The target is 50S ribosomal protein L29 from Fusobacterium.

Target sequence: MTKLESTKKAICGQLGIKNREMVEEKLNSLAIDMLKRKNFLKKMNMTGKKNIEELSEKYTEITGRIIQKIKEINGIL

Starting nanobody, numbered sequentially rather than by an antibody scheme: QLQLVESGGGLVQAGGSMRLSCAASRNLDDYMVGWHRQAPGKQRELVAKILDSVANYADSVKGRFTISRDNTKNTVYLQMNSLKVEDTAVYYCAALDLALFKTYWGQGTQVTVSS

The predicted pose of the binder on its target:
């Protein structure tokens, strides 16, 4: 099972999504953003203090997109 | 850490009504909040959830149960009408932090519907 597929399954469980087909494209987009955010966190843990502020700003930006995409999916359901 | 405390459960006759409350330790604006229930020997199931003003319900409770919230009191409610014996379960309040994608659970409150 791919990271993308396992992430989408976890999202469906947490959001209570029964009919995945209705939201498949938005679910893909949300899962990709969650994986991107996980990578930013990983970089922040590996990086010296010099890059922390820039990575933190990007983490915050993608978190905002994640929240918005969750709201969009919930509005369809 | 978000803390959730359920109240309002108890014994009720079939056909009766009951309102559950879930008091949160902080504001719930960025949370998807819901009620789940677990009957003995069964898996926990979603009963109702609400995000902003959009509510969703399990088919088994549509038309009988209403989820609502009072943002000024950091409290979520589940109004249960026309109760049936099969509604007997422990009811749990849950809140999903949209930013962290982490769900917080209350301790549960028992609802028992007698015929």
């Amino acid at each position: 099972m791919t990271k993308l597929e396992s992430t989408k399954k976890a999202i469906c469980g947490q959001l209570g999504i029964k009919n995945r087909e209705m939201v498949e494209e938005k679910l893909n987009s949300l899962a990709i953003d969650m994986l991107k955010r996980k990578n930013f966190l990983k970089k922040m843990n590996m990086t010296g203090k010099k890059n922390i502020e820039e990575l933190s700003e990007k983490y915050t930006e993608i978190t905002g997109r994640i929240i918005q995409k969750i709201k969009e999916i919930n509005g369809i359901l | 850490q978000l803390q959730l405390v359920e109240s309002g459960g108890g014994l009720v006759q079939a056909g009766g009504s009951m309102r559950l409350s879930c008091a949160a330790s902080r504001n719930l604006d960025d949370y998807m909040v819901g009620w789940h229930r677990q009957a003995p020997g069964k898996q926990r199931e979603l009963v109702a959830k609400i995000l902003d003003s959009v509510a969703n319900y399990a088919d088994s409770v549509k038309g009988r149960f209403t989820i609502s919230r009072d943002n000024t009191k950091n409290t979520v409610y589940l109004q249960m009408n026309s109760l049936k014996v099969e509604d007997t379960a422990v009811y749990y309040c849950a809140a999903l932090d949209l930013a962290l994608f982490k769900t917080y659970w209350g301790q549960g409150t028992q609802v028992t519907v007698s015929s």

None of these binders has been made or tested, so every structure and binding effect is a prediction.

The first round puts valine in place of Leu98, a residue in the nanobody's CDR3 loop that rests against the target's Ile67 and Ile70. Under this mutation, predicted affinity holds steady. Valine reaches both isoleucines and the binder's Ala99 also settles against Ile67, so a smaller aliphatic side chain seems adequate here. The starting design remains the baseline, the best design so far, on which each new mutation is made.

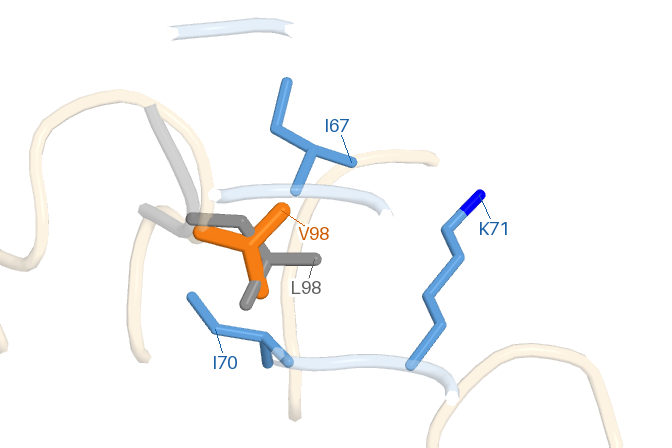
Valine (orange, new) in place of Leu98 (gray, old), with the target's Ile67, Ile70 and Lys71 in blue. Dashes in these pictures mark polar contacts in a single prediction; the discussion ignores those that don't recur across predictions.

Next comes tyrosine in place of Leu51, which sits in CDR2 and lies against the target's Lys71 and Asn74. The predicted change in binding is a large decrease. No reliable bound structure emerges, so there are no new contacts to read. One possibility is that the long, rigid ring cannot fit where leucine meets the helix.

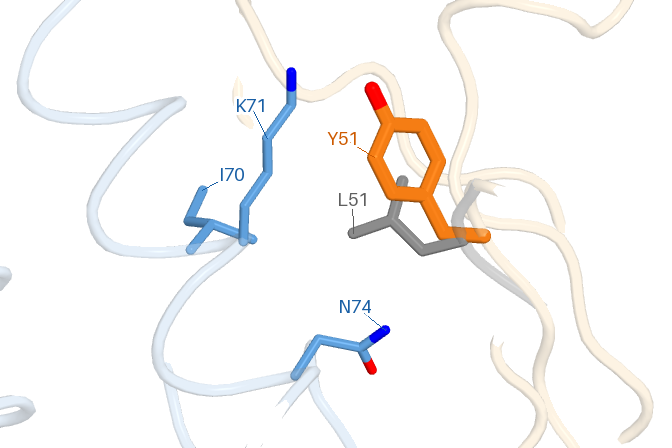
Tyrosine in place of Leu51, beside the target's Ile70, Lys71 and Asn74.

Round three tries phenylalanine in place of Leu96, a CDR3 residue that only grazes the target's Gln14 and Leu15. This variant is expected to bind about as well as the baseline. The ring leans on Gln14, and the binder's Leu98 picks up the target's Lys71, but the added contact brings no evident benefit. Leucine stays.

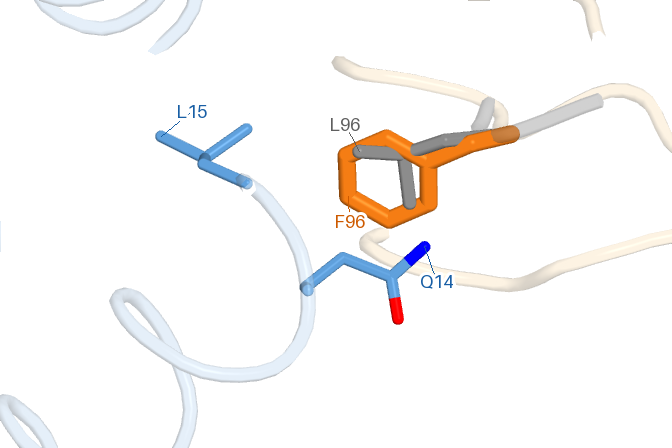
Phenylalanine in place of Leu96, near the target's Gln14 and Leu15.

In CDR2, Lys49 donates a hydrogen bond to the backbone of the target's Leu15. With phenylalanine in place of Lys49, the modelled outcome for target engagement is a loss. The variant cannot be placed on the target with confidence. Phenylalanine's side chain has no hydrogen-bond donor, which may be part of the reason.

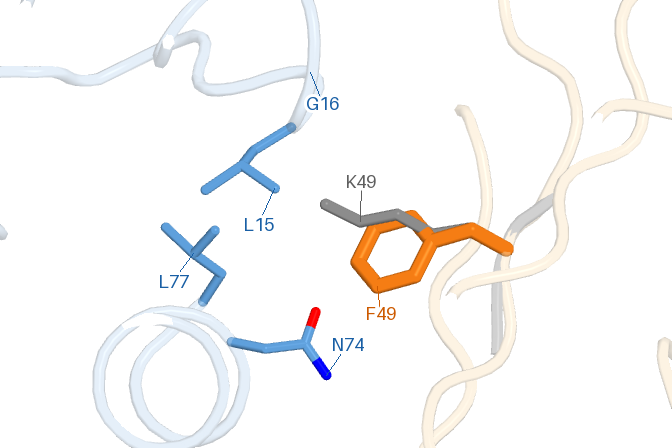
Phenylalanine in place of Lys49, overlaid on the earlier design's pose, with the target's Leu15, Gly16, Asn74 and Leu77.

Round five combines tyrosine in place of Leu51 with methionine in place of Asn56. The leucine touches the target's Lys71 and Asn74, while the asparagine hydrogen-bonds to the backbone of the target's Leu77. Under this pair, predicted affinity goes down sharply, and the binding mode is uncertain. Tyrosine alone already causes a large drop, so little can be concluded about methionine.

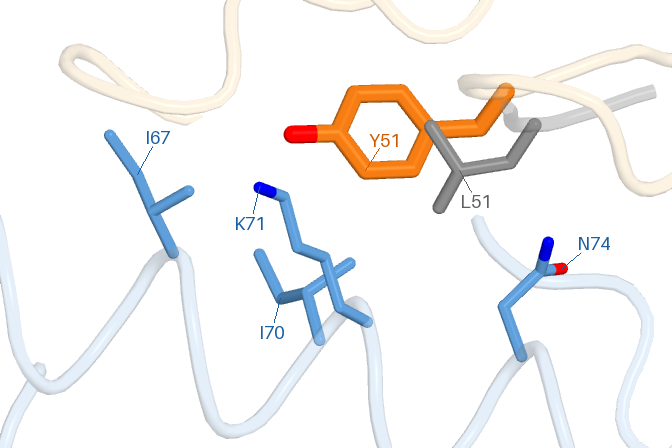
Tyrosine in place of Leu51, with the target's Ile67, Ile70, Lys71 and Asn74.

The next mutation is isoleucine in place of Phe101, whose ring extends from CDR3 into a mostly hydrophobic patch formed by the target's Ile11, Gln14, Leu15, Met34 and Ile70. The computed effect on binding is a decrease. There is no dependable pose to inspect, but isoleucine branches right next to the backbone, and that shape may suit the patch poorly.

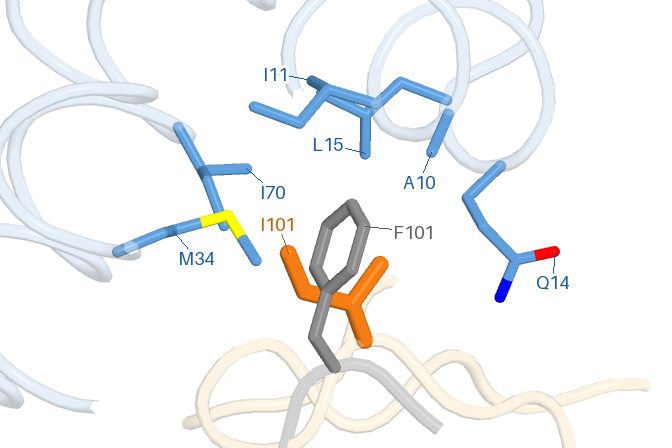
Isoleucine in place of Phe101, among the target's Ile11, Gln14, Leu15, Met34 and Ile70.

Round seven puts leucine in place of Phe101, at that same patch, and asparagine in place of Asp30, a CDR1 residue with no consistent target contact. The variant is predicted to bind more tightly than the baseline, and it becomes the new baseline.

Asn30 now lies against the target's Ile67 and hydrogen-bonds to its Lys71, which the binder's Leu98 also reaches. Leu101 touches the target's Met34 and makes a backbone hydrogen bond to its Gln14. Meanwhile, the binder's Met32 leaves the target's Leu15, and the binder's Thr103 loses its hydrogen bond to Gln14. The new CDR1 foothold could explain the gain, but the mutations arrive together and neither can claim the credit alone.

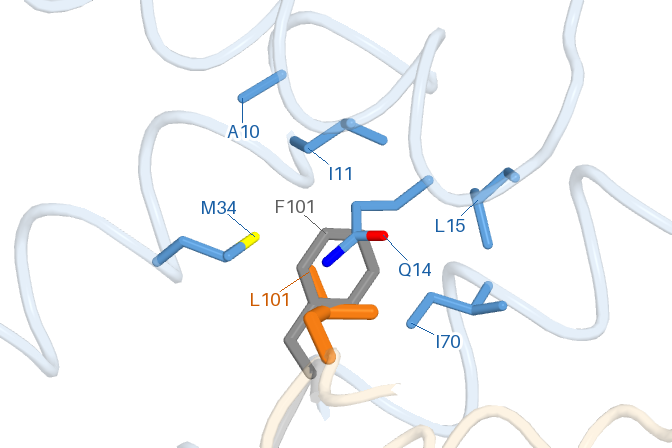
Leucine in place of Phe101, among the target's Ile11, Gln14, Leu15, Met34 and Ile70.

Then comes phenylalanine in place of Asn30, the residue now touching the target's Ile67 and Lys71. The predicted result is a loss of engagement. The ring keeps the contact with Ile67 but cannot hydrogen-bond to Lys71. The binder's Met32 and Leu98 also part from the target's Asn74 and Lys71, respectively. Hydrophobic contact alone appears not to replace what the amide offers.

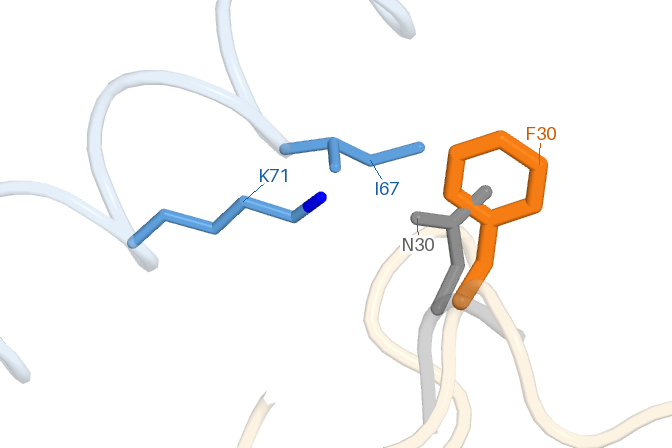
Phenylalanine in place of Asn30, next to the target's Ile67 and Lys71.

Round nine alters CDR2, with tryptophan in place of Asp52 and glutamate in place of Val54. The aspartate forms a salt bridge with the target's Lys71, and the valine just brushes the target's Asn74. Under these mutations, modelled affinity falls steeply, and no trustworthy pose is found. Removing the lysine's charged partner is a plausible cause, though tryptophan's bulk or the new glutamate could also contribute.

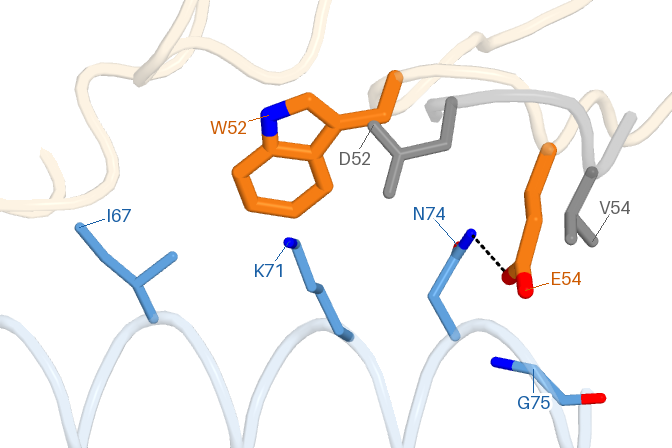
Tryptophan in place of Asp52 and glutamate in place of Val54, with the target's Ile67, Lys71, Asn74 and Gly75.

The following round puts glycine in place of both Asn30, the partner of the target's Ile67 and Lys71, and Ser53, which has no lasting contact with the target. The predicted change in binding is a decrease. Neither glycine holds on to the target, and the binder's Met32 and Leu98 again lose the target's Asn74 and Lys71. This fits a useful role for Asn30, although extra loop flexibility at either site might matter too.

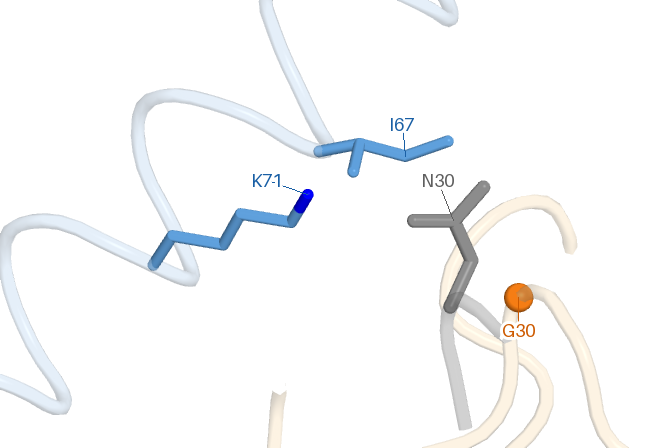
Glycine in place of Asn30, with the target's Ile67 and Lys71.

Round eleven tries tyrosine in place of Leu98, which in this baseline nestles against the target's Ile67, Ile70 and Lys71. The variant is expected to bind far more weakly than the baseline, and its position on the target is unresolved. Since valine was tolerated earlier, the site probably prefers a compact aliphatic group to a large ring with a polar tip.

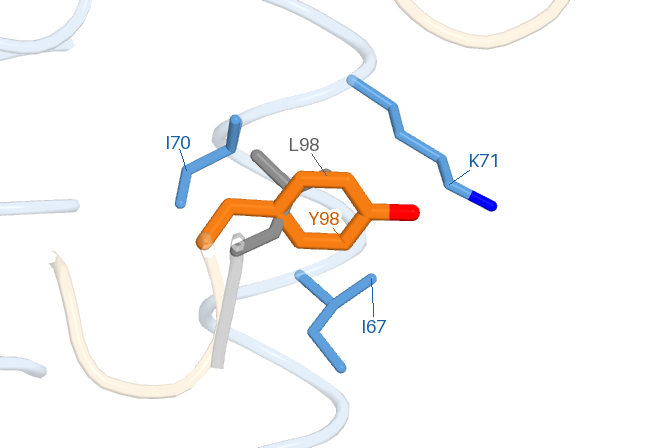
Tyrosine in place of Leu98, beside the target's Ile67, Ile70 and Lys71.

Next is tryptophan in place of Lys49, which still hydrogen-bonds to the backbone of the target's Leu15. The computed outcome for engagement is a large loss, with no convincing bound arrangement. As with phenylalanine, a bulky ring may both give up the lysine's bond and crowd its surroundings.

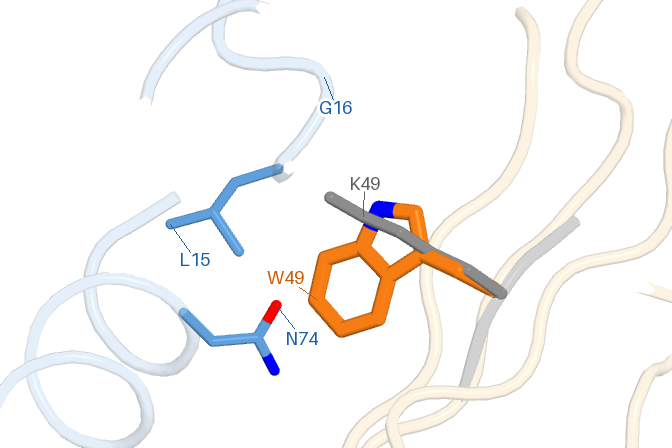
Tryptophan in place of Lys49, overlaid on the earlier design's pose, with the target's Leu15, Gly16 and Asn74.

Round thirteen puts asparagine in place of Lys49, changing the same link to the target's Leu15. Under this mutation, predicted affinity goes down, and the pose is again uncertain. Bulk is an unlikely explanation this time. Asparagine can donate a hydrogen bond, but it may be too short to reach that backbone.

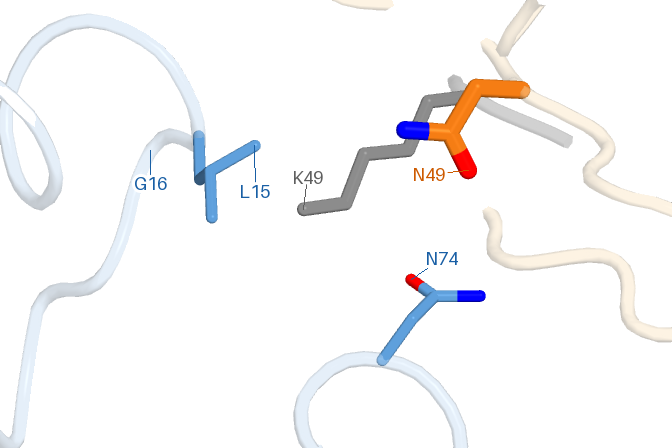
Asparagine in place of Lys49, near the target's Leu15, Gly16 and Asn74.

Back in CDR1, the next mutation is arginine in place of Met32, which currently rests on the target's Asn74. The predicted change in binding is a large increase, and this variant takes over as the baseline.

Arg32 lies along the target's Leu15 and hydrogen-bonds both to its backbone and to the target's Asn74. The binder's Lys49 gives up its own bond to Leu15. In CDR3, Ala99 gains contact with the target's Ile67, while Leu101 trades its backbone hydrogen bond for packing against the target's Gln14 and Leu15. Arginine likely suits this spot because its long stem can cover a hydrophobic residue while its guanidinium tip links polar groups from distant parts of the target chain.

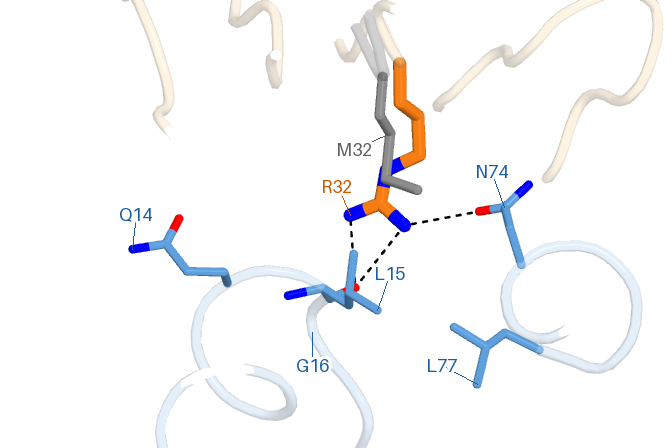
Arginine in place of Met32, with the target's Gln14, Leu15, Gly16, Asn74 and Leu77.

Round fifteen puts proline in place of Leu98, the CDR3 contact for the target's Ile67, Ile70 and Lys71. This variant is predicted to bind much less tightly than the baseline. Proline keeps only Ile70, and the binder's Asn30 loses both Ile67 and Lys71. New hydrogen bonds from the binder's Lys49 to the target's Asn74, and from the binder's Thr103 backbone to the target's Gln14, do not make up for it. Proline's constrained backbone may reshape the loop and shift the nanobody on the helix.

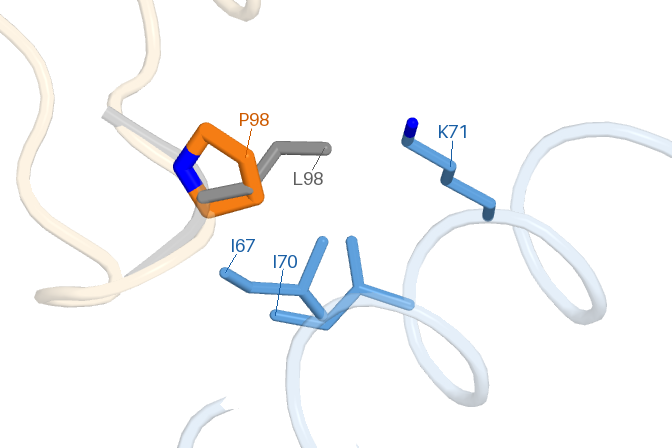
Proline in place of Leu98, beside the target's Ile67, Ile70 and Lys71.

The next round pairs phenylalanine in place of Leu51 with isoleucine in place of Leu101. The first leucine meets the target's Lys71 and Asn74, and the second now meets its Ile11, Gln14, Leu15, Met34 and Ile70. The modelled outcome is a heavy loss of engagement, without a reliable structure. The effects cannot be separated, but both mutations echo earlier setbacks: a ring at position 51 and isoleucine at 101.

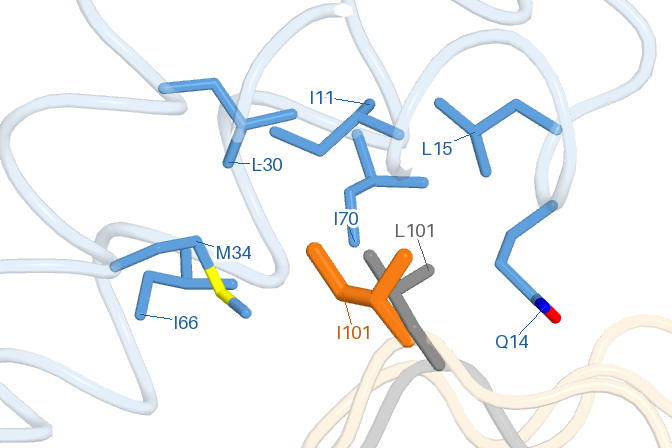
Isoleucine in place of Leu101, among target residues including Ile11, Gln14, Leu15, Met34 and Ile70.

Round seventeen tries histidine in place of Lys49, which by now only skims the target's Asn74 and Leu77. Under this mutation, predicted affinity goes up, and histidine joins the baseline. His49 makes only glancing contact with Asn74, and the binder's Leu101 slips off the target's Leu15, so the contacts do not explain the gain. Context may matter, since the earlier replacements at 49 were made while lysine still bonded to the Leu15 backbone. With Arg32 doing that job, the position may be freer to change.

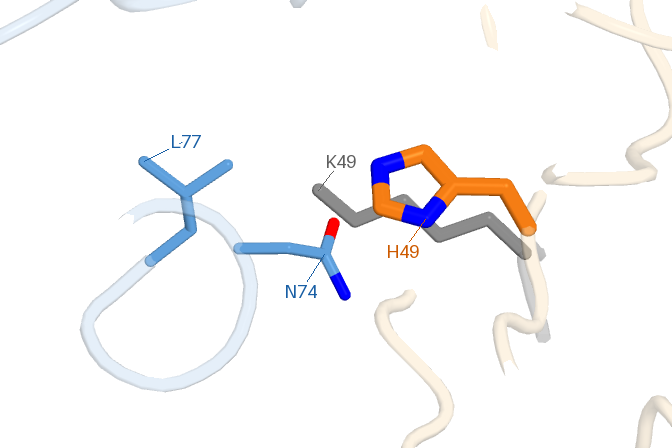
Histidine in place of Lys49, near the target's Asn74 and Leu77.

Then come methionine in place of Arg32 and phenylalanine in place of Leu101, both starting residues. The arginine links the target's Leu15 and Asn74, and the leucine touches its Gln14, Met34 and Ile70. The computed change in binding is a large decrease.

Methionine still touches Leu15, but arginine's hydrogen bonds are gone. Phenylalanine keeps leucine's partners and adds the target's Ile11, while the binder's Asn56 and Leu96 gain contacts with the target's Asn74 and Gln14, respectively. Given arginine's large effect on its own, its removal is probably a major cause, though phenylalanine's share is unknown.

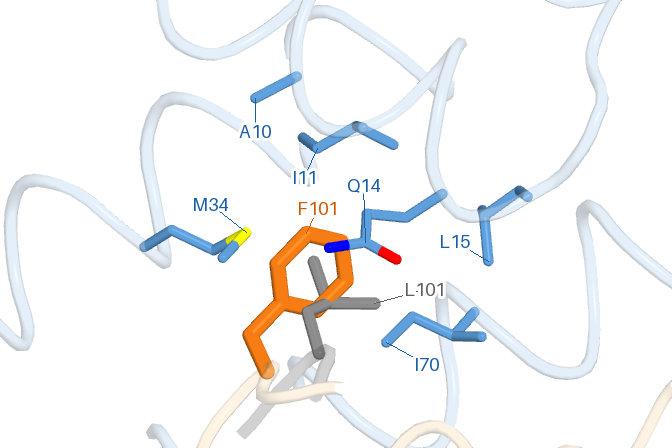
Phenylalanine in place of Leu101, among the target's Ile11, Gln14, Leu15, Met34 and Ile70.

Round nineteen puts leucine in place of Ala99, a CDR3 residue that touches the target's Ile67 and uses its own backbone to hydrogen-bond to the target's Arg37. The variant is expected to bind less tightly than the baseline. Leucine preserves both interactions, and the binder's Leu96 gains the target's Gln14. However, the binder's Asn30 and Leu98 both lose Ile67, and Asn30 drops its bond to the target's Lys71. The larger side chain seems to displace its neighbors from the helix.

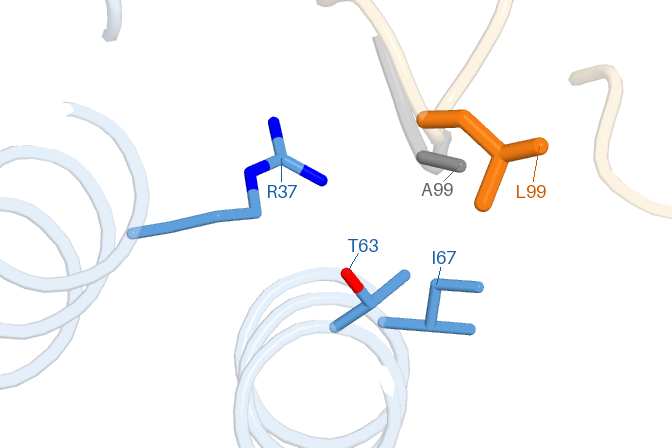
Leucine in place of Ala99, with the target's Arg37, Thr63 and Ile67.

The best design overall is the one from round seventeen. It carries asparagine in place of Asp30, arginine in place of Met32, histidine in place of Lys49 and leucine in place of Phe101. It is predicted to bind far better than the starting nanobody, and its interface is modelled with confidence.

Final sequence: QLQLVESGGGLVQAGGSMRLSCAASRNLDNYRVGWHRQAPGKQRELVAHILDSVANYADSVKGRFTISRDNTKNTVYLQMNSLKVEDTAVYYCAALDLALLKTYWGQGTQVTVSS

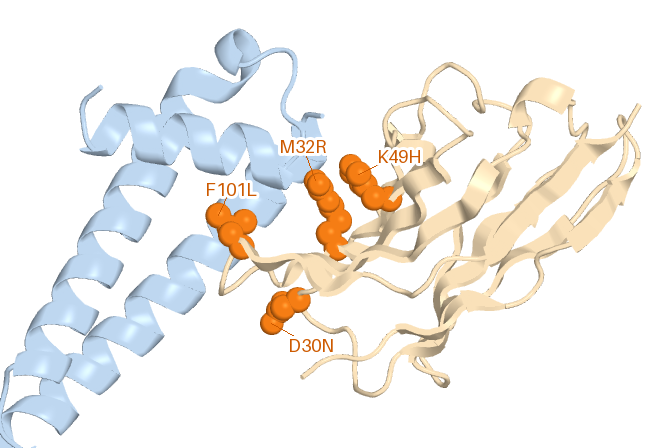
The final complex, with the target in pale blue, the binder in pale orange and the side chains that differ from the start as orange spheres.

So what does this target want from a binder? Most clearly, the predictions favor arginine at position 32, a long hydrogen-bond donor that joins the target's Leu15 backbone to its Asn74. Around the target's Lys71, they favor small polar partners: an amide at 30 and, less certainly, the acid at 52. Histidine is preferred to lysine at 49 with Arg32 present, for unclear reasons. The binder's Asn56 and Thr103 add hydrogen bonds to the target's Leu77 backbone and Gln14, though neither is varied alone.

For packing, the predictions favor modest aliphatic side chains. That means leucine at 51 against the target's Lys71 and Asn74, leucine or perhaps valine at 98 against its Ile67 and Ile70, and a small alanine at 99, whose backbone meets the target's Arg37. Leucine at 101, adopted together with Asn30, covers the patch around the target's Met34.

The predictions argue against aromatic rings at 51, tyrosine or proline at 98, leucine at 99, isoleucine at 101, and giving up the amide at 30. Phenylalanine, tryptophan and asparagine at 49 also fare poorly, at least without Arg32. On this surface, well-placed hydrogen bonds and compact packing appear to count for more than added hydrophobic bulk.